Researcher: An arginine right beside the N terminus marks this site, among other basic residues and several nonpolar patches. The target is RNA 2',3'-cyclic phosphodiesterase from Peptoclostridium: MRLFIGYFLPKRIAEYVHSIENELFGMNIKGSFTKQENLHLTFKFLGETDEATAEDTKGILSRYSKLDLRFSLDRLSWFEKRGSSVLYVDLVGDVVQLEGLVDELNEDLRAAGFEKDPRRFKAHVTIARKIRLDRISREKINGIRIEPMEFKVEAFNLINSTLTRTGPVYEIIG

The starting design is a 70-residue minibinder: DDAEDDDDDDQSLVARIAELLRQLIQRGNGQDLEQVFRFIRENGDMSLEEIVDVLEDILDEAEDYDFAEQ

Computed backbone of the complex, before any changes:
């Protein structure tokens, strides 16, 4: 199973973020936009994982099943990757607390035999990939105001990613 | 006559597939490669463009939280 640990945006928030994707599309910003039902935060990517390891991970995640982390949507931002841009919504709120919990998760996983990931965690929601940005596109993106809608992260979920010809299908399995 | 450009487009897509496979190997221990080959085998009518899309989706998922140099 191809797995990651994350949290889906609540429906109301995902609908709003999707409306921002539509606005960008209407501005002729071209790329691969994240499907509304797939909008999420990623806390840890596990990759191909066998059933025994998936069960061990569910056991670890039981310690992260009653969280009350609060965030607001902040602004659009991007980073460059492999000659194109990844567009995301930045978050404010319990970011430092979340970073601390992700550090705890990584140590729990390491103690259970997973390799420690040296990469730094940043709370965000990816909304588009394979974006070609020029000066005009960046000005358009910077001009978009994001409503500071609030939402909660209540758990770290184990999510299965299934390949399909029309993109990934995500399912909570634990 | 008019089919000449189609061959060049396929060669460009094959080269892109090879590069994406190289990146996938560089990131992992080869388990994602087996999943990709299984998927392609089970969907035997995939175009080269569809194969590129699947490979990009897999790499993007693995890199979705990667901000090490941002």
């Amino acid at each position: 199973m191809r797995l990651f640990i994350g949290y889906f945006l609540p429906k109301r928030i995902a609908e709003y973020v999707h409306s921002i994707e539509n606005e960008l599309f209407g501005m002729n910003i071209k790329g691969s936009f994240t499907k509304q039902e797939n909008l999420h935060l990623t806390f840890k990517f596990l990759g191909e994982t066998d059933e025994a390891t998936a069960e061990d991970t569910k056991g670890i995640l039981s310690r992260y099943s009653k969280l009350d982390l609060r965030f607001s949507l902040d602004r659009l931002s991007w980073f460059e990757k492999r000659g194109s841009s990844v567009l995301y919504v930045d978050l404010v709120g319990d970011v430092v607390q979340l970073e601390g919990l992700v550090d705890e998760l990584n140590e729990d996983l390491r103690a259970a035999g997973f390799e420690k990931d040296p990469r730094r965690f940043k709370a965000h929601v990816t909304i588009a990939r394979k974006i070609r940005l020029d000066r005009i596109s960046r000005e358009k993106i910077n001009g978009i105001r994001i409503e500071p809608m609030e939402f909660k992260v209540e758990a770290f979920n184990l999510i299965n990613s299934t390949l399909t010809r029309t993109g990934p299908v995500y399912e909570i399995i634990g | 006559d008019d089919a000449e450009d189609d061959d060049d487009d396929d060669q460009s897509l094959v080269a892109r597939i090879a590069e994406l496979l190289r990146q996938l190997i560089q990131r992992g221990n080869g388990q994602d490669l087996e999943q990709v080959f299984r998927f392609i085998r089970e969907n035997g009518d995939m175009s080269l463009e569809e194969i590129v899309d699947v490979l990009e989706d897999i790499l993007d998922e693995a890199e979705d939280y990667d901000f090490a140099e941002q």

Modeller: Every structure here is computed rather than measured, so each effect on binding is a prediction.

Researcher: Does the binder swap Glu4→Phe favour binding or disfavour it?

Modeller: Neither, the predictions suggest. This loop position makes no lasting contact with the target as either residue. The parent sequence, meaning the best design so far, stays unchanged.

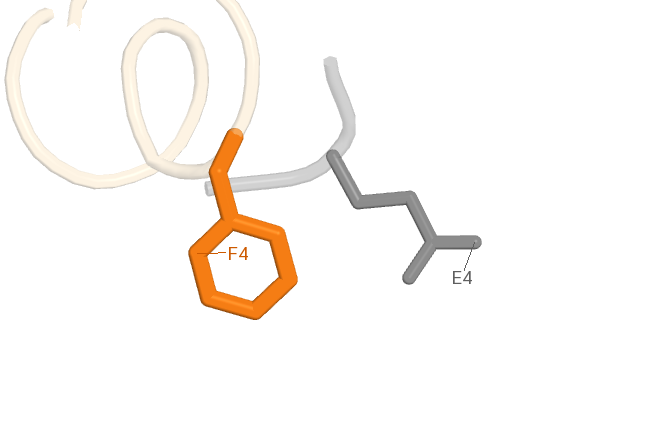
Glu4→Phe, with the old binder laid onto the new pose, the old side chain gray and the new orange; target residues, otherwise blue, are too distant to appear. These views use one predicted model apiece and draw its polar contacts as dashes; a bond that most other predictions lack is treated as absent in the text.

Researcher: True or false: Glu61→Gln, in helix 3, makes a weaker binder.

Modeller: True, predicted binding weakens. Glu61 forms a salt bridge with target Arg2 and hydrogen bonds to target Ser161 and Tyr170. The variant cannot be placed reliably, but glutamine keeps the size and loses the charge, so the salt bridge probably matters. Glu61 stays.

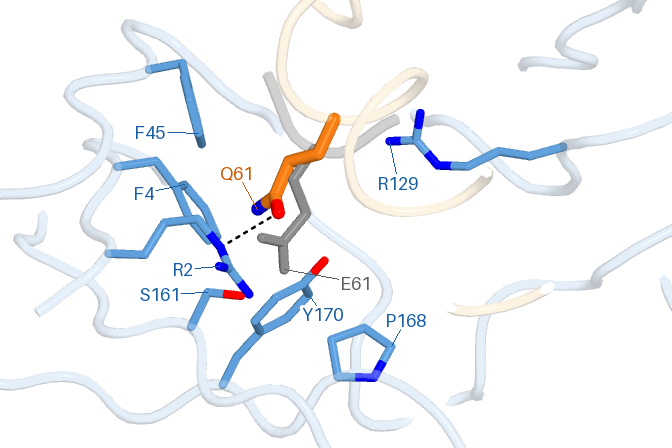
Glu61→Gln, with target Arg2, Ser161 and Tyr170.

Researcher: Does the Phe39→Tyr variant hold onto the target as well as before?

Modeller: No, it is predicted to hold on less well. Phe39, in helix 2, rests against target Leu163, Thr164 and Arg165. Tyrosine gives no dependable pose and is dropped; its hydroxyl may be awkward to bury there.

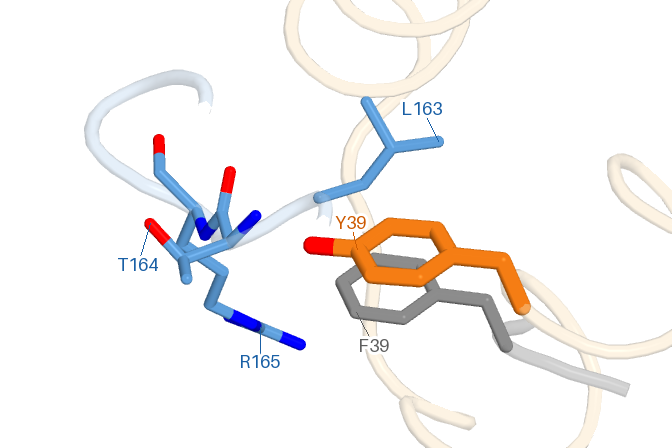
Phe39→Tyr, with target Leu163, Thr164 and Arg165.

Researcher: Is Phe39→Ile neutral as far as binding goes?

Modeller: Yes, neutral in the predictions. Isoleucine touches the same target residues, suggesting that a nonpolar side chain can serve without a ring. The parent sequence keeps Phe39.

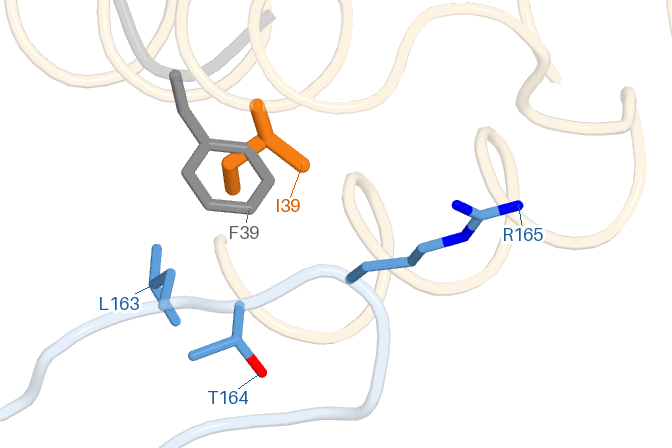
Phe39→Ile, with target Leu163, Thr164 and Arg165.

Researcher: Do Glu50→Asn, Ile58→Val, Glu61→Asp and Asp64→Tyr, all in helix 3, favour binding or disfavour it?

Modeller: They disfavour predicted binding and are discarded. In the parent sequence, Glu50 pairs with target Arg165, Ile58 and Glu61 meet target Arg2, and Asp64 hydrogen bonds to target His124 and Thr126. Removing two acids and shortening another may undo this network, but the variant's pose is uncertain and no swap is isolated.

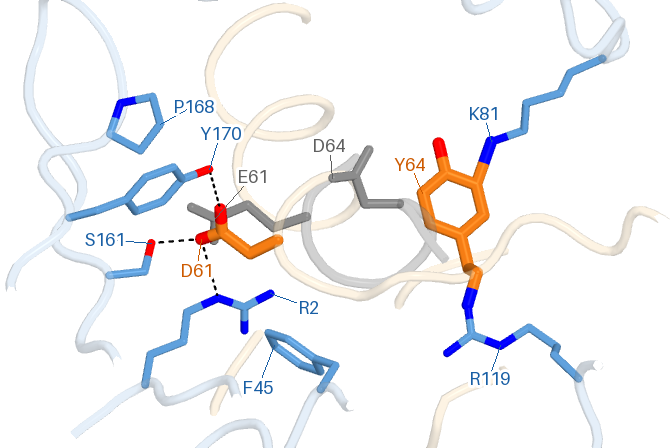
Glu61→Asp and Asp64→Tyr, with target Arg2, Lys81, Arg119 and Tyr170.

Researcher: True or false: Gln35→Arg with Ile58→Ala weakens binding.

Modeller: False, modelled binding strengthens, and this becomes the parent sequence. In helix 2, Gln35 lies against target Arg2 and Leu163, whereas Arg35 forms a salt bridge with target Glu48. Ala58 gives up isoleucine's packing but keeps the backbone hydrogen bond to target Arg2, and binder Asp32 gains contacts nearby. The new charge pair, the extra room or both could be responsible.

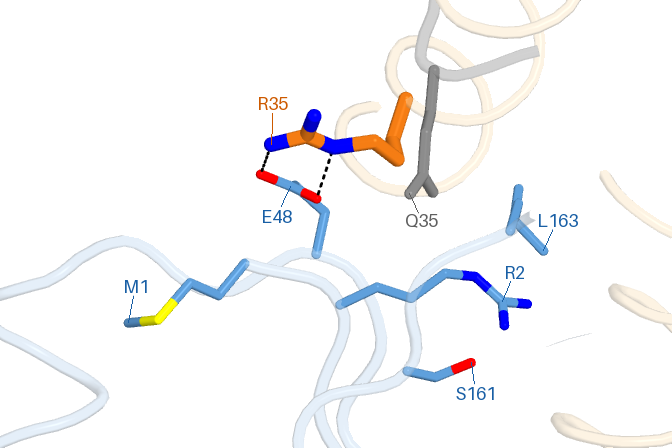
Gln35→Arg, with target Arg2, Glu48 and Leu163.

Researcher: With Asp32→Lys, Asn43→Glu, Asp45→Glu and Ala58→Trp, does the binder hold on as well?

Modeller: No, its predicted hold is far weaker, so none is kept. Binder Asp32 pairs with target Arg2, while loop residues Asn43 and Asp45 respectively graze and pair with target Arg165. No reliable pose emerges, but lysine could repel Arg2 and tryptophan could crowd it.

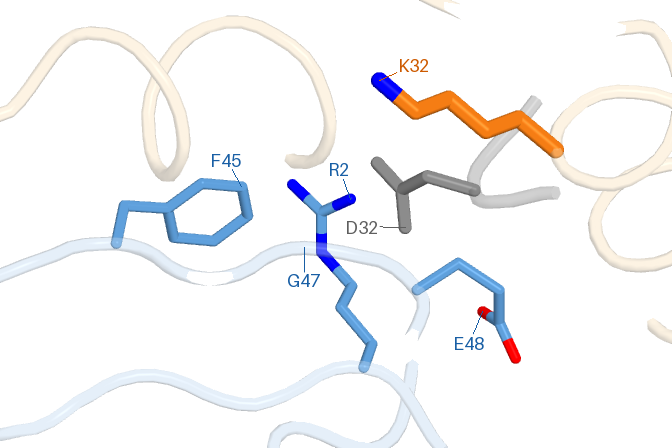
Asp32→Lys, with target Arg2, Phe45, Gly47 and Glu48.

Researcher: Is the round combining Glu50→Leu, Glu56→Asp, Asp64→Glu and Asp66→Glu neutral?

Modeller: No, it is computed to be highly detrimental, and the parent sequence stands. Leucine cannot keep Glu50's salt bridge to target Arg165. The other swaps alter the reach of acids that meet the target: Glu56 at Lys130, Asp64 at His40, Thr42 and Thr126, and Asp66 at Arg119. Without a trustworthy pose, the cause stays open.

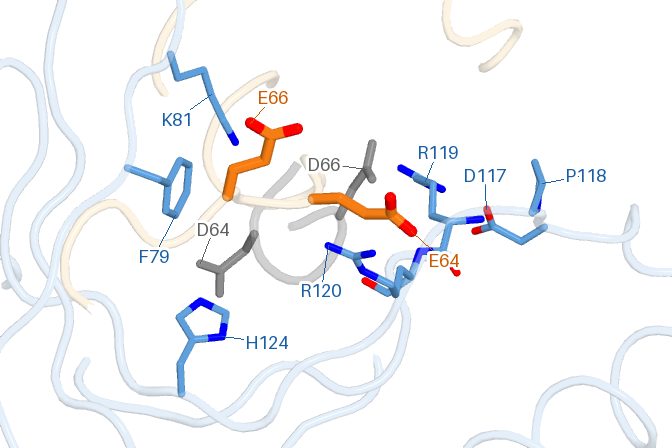
Asp64→Glu and Asp66→Glu laid onto the earlier design's pose, with target Lys81, Arg119 and His124.

Researcher: Do Asp64→Glu, Tyr65→Pro, Asp66→Tyr and Phe67→Leu, where helix 3 runs into a loop, favour binding or disfavour it?

Modeller: They favour it in the predictions, and all carry forward. Glu64 loses hydrogen bonds to target His40 and Thr42 but reaches target Arg129 for a salt bridge. Pro65 covers less of the target than tyrosine but adds a backbone hydrogen bond to its Lys122. Tyr66 spreads from target Arg119 onto Asp117, Arg120 and Phe121, and binder Leu67 keeps phenylalanine's partners. The segment may fit better as a whole; no single swap can take the credit.

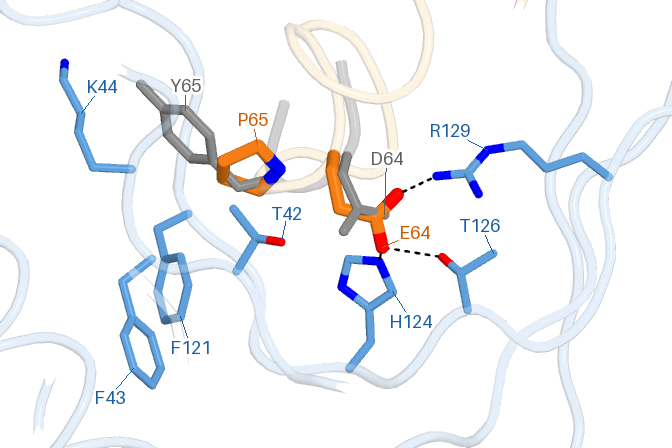
Tyr65→Pro and Asp64→Glu, with target Thr42, Phe43, His124 and Arg129.

Researcher: True or false: Arg16→Gln, Val36→Phe, Asp45→Tyr and Pro65→Trp together make a weaker binder.

Modeller: True, it is predicted to be much weaker, and all are dropped. Arg16 in helix 1 and Val36 in helix 2 only brush target Arg82 and Leu163, respectively. Tyrosine removes Asp45's charge beside target Arg165, and tryptophan may be too bulky where Pro65 sits against target Thr42, Phe43 and Lys44. With the pose unresolved, these remain possibilities.

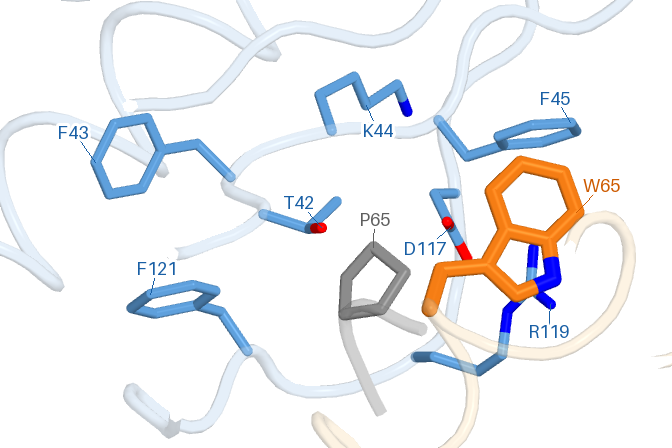
Pro65→Trp, with target Thr42, Phe43, Lys44 and Phe45.

Researcher: Does the Leu67→Met variant still hold on as well?

Modeller: Yes, about as well, as modelled. Both side chains nestle against target Phe79, Tyr88 and His124, though methionine loses touch with Lys122. This aromatic patch seems to accept several nonpolar shapes. Leu67 stays.

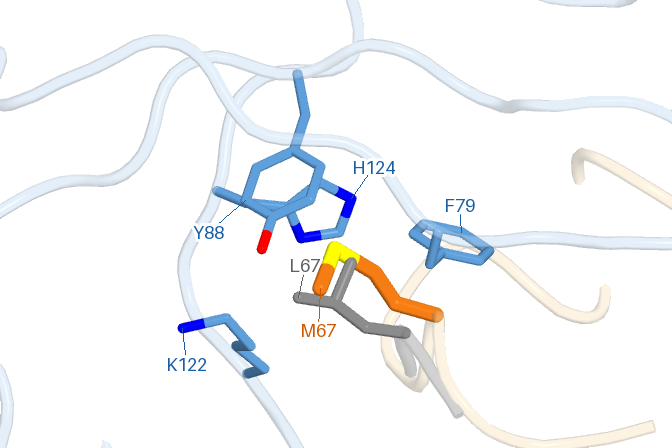
Leu67→Met, with target Phe79, Tyr88, Lys122 and His124.

Researcher: Is Arg27→Ala, in helix 1, a neutral change for binding?

Modeller: Yes, it is computed to be neutral. Arg27 sits near the similarly positive target Arg119, while alanine makes no persistent contact. Any repulsion there seems to cost little, and the parent sequence keeps Arg27.

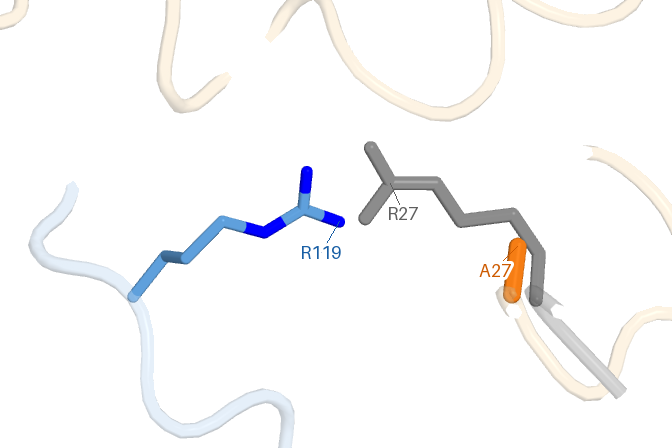
Arg27→Ala, with target Arg119.

Researcher: Does Glu63→Asp, in helix 3, favour binding or disfavour it?

Modeller: It favours predicted binding and joins the parent sequence. Glu63 forms salt bridges with target Lys81 and Arg82. Asp63 keeps the Lys81 bridge, lies against that lysine, and trades Arg82 for target Arg119. The charge is unchanged, so the shorter side chain probably places it better among these basic residues.

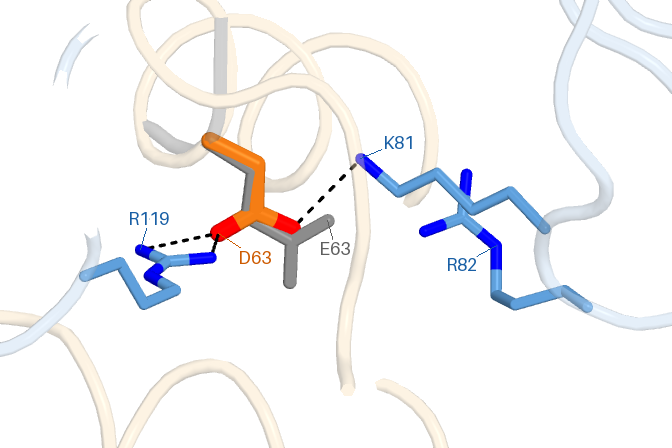
Glu63→Asp, with target Lys81, Arg82 and Arg119.

Researcher: True or false: Asn43→Glu with Glu61→Tyr weakens binding.

Modeller: True, modelled binding falls sharply, and neither is kept. Glu43 turns a glancing contact with target Arg165 into a salt bridge. Tyr61 still hydrogen bonds to target Tyr170 but loses glutamate's links to Arg2 and Ser161, and binder Ala58 loses its backbone bond to Arg2 as well. Given the Glu61→Gln result, losing that acid is the likelier cause, though this round does not separate the swaps.

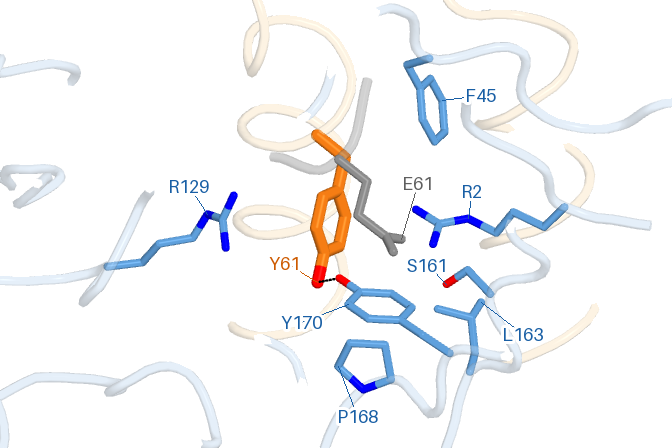
Glu61→Tyr, with target Arg2, Phe45, Arg129, Ser161 and Tyr170.

Researcher: Does the Ala58→Gln variant hold onto the target as well as before?

Modeller: Yes, just about as well in the predictions. Glutamine keeps the backbone hydrogen bond to target Arg2 and adds one from its side chain. Meanwhile binder Asp32 loses contact with target Phe45, Gly47 and Glu48, which may cancel the gain. Ala58 stays.

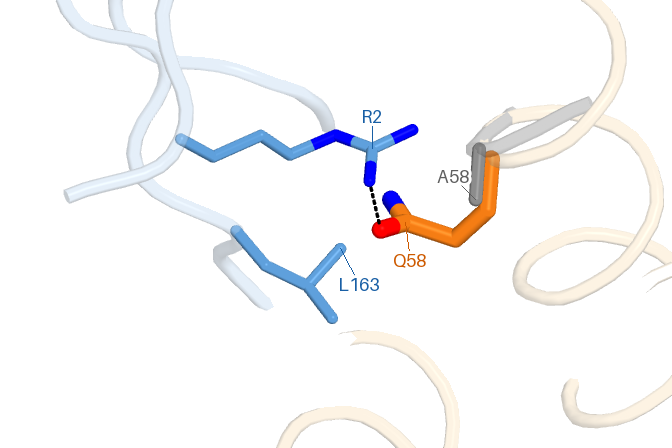
Ala58→Gln, with target Arg2 and Leu163.

Researcher: Is Phe39→Met neutral as far as binding goes?

Modeller: No, it is predicted to be beneficial, and it enters the parent sequence. Methionine rests against target Leu163, Thr164 and Arg165, just as phenylalanine and isoleucine do, so those contacts do not explain the gain. Its flexible, unbranched side chain may follow that surface more closely.

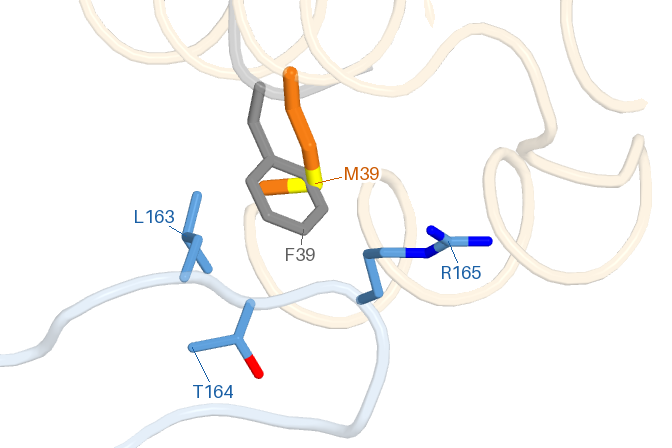
Phe39→Met, with the old binder laid onto the new pose beside target Leu163, Thr164 and Arg165.

Researcher: Do Glu34→Ala and Val54→Tyr favour binding or disfavour it?

Modeller: They strongly disfavour computed binding and are discarded. Position 34, in helix 2, has no lasting target partner either way. In helix 3, Val54 touches target Arg165, whereas Tyr54 lies on target Leu163, and binder Met39 loses its contact with that leucine. The large ring may displace Met39, although an indirect effect of Ala34 cannot be excluded.

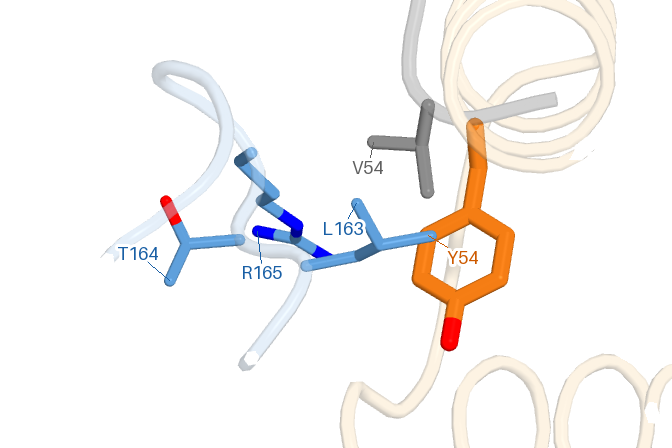
Val54→Tyr, with target Leu163, Thr164 and Arg165.

Researcher: Which design comes out best overall?

Modeller: The one carrying Gln35→Arg, Phe39→Met, Ile58→Ala, Glu63→Asp, Asp64→Glu, Tyr65→Pro, Asp66→Tyr and Phe67→Leu. Its interface is modelled with confidence, and it is predicted to bind far better than the starting design. Its sequence is: DDAEDDDDDDQSLVARIAELLRQLIQRGNGQDLERVFRMIRENGDMSLEEIVDVLEDALDEADEPYLAEQ

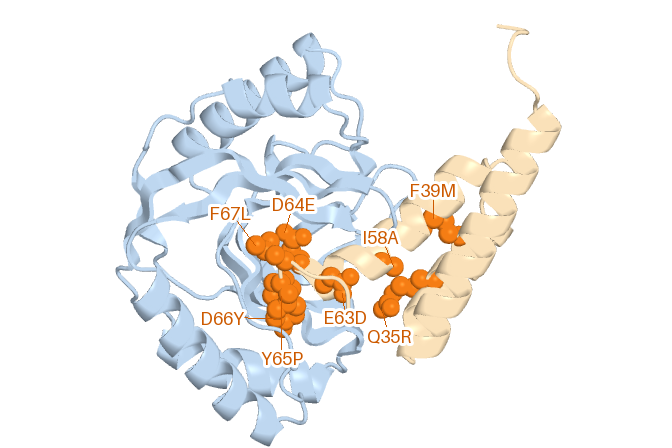
The whole final complex, with the target pale blue, the binder pale orange and side chains that differ from the start as orange spheres.

Researcher: What does this target want from a binder?

Modeller: The predictions favour well-placed acids facing its basic residues. The clearest cases are binder Glu61, which meets target Arg2, Ser161 and Tyr170, and the short Asp63 between target Lys81 and Arg119. Binder Asp32 pairs with target Arg2, Asp45 and Glu50 with target Arg165, and Glu56 with target Lys130, though these acids are only ever changed in combinations. Binder Arg35 supplies the opposite charge for target Glu48, and is favoured together with Ala58.

They also favour nonpolar side chains at binder position 39, where methionine does best of those tried, and at 67, where leucine or methionine suits the aromatic patch. Binder Glu64, Pro65, Tyr66 and Leu67 are favoured as a set.

They argue against removing the charge at binder position 61 or placing tyrosine at 39. Less certainly, because other swaps accompany them, they also argue against a positive charge at 32, losing the acids at 45 and 50, tyrosine at 54, and tryptophan at 58 or 65.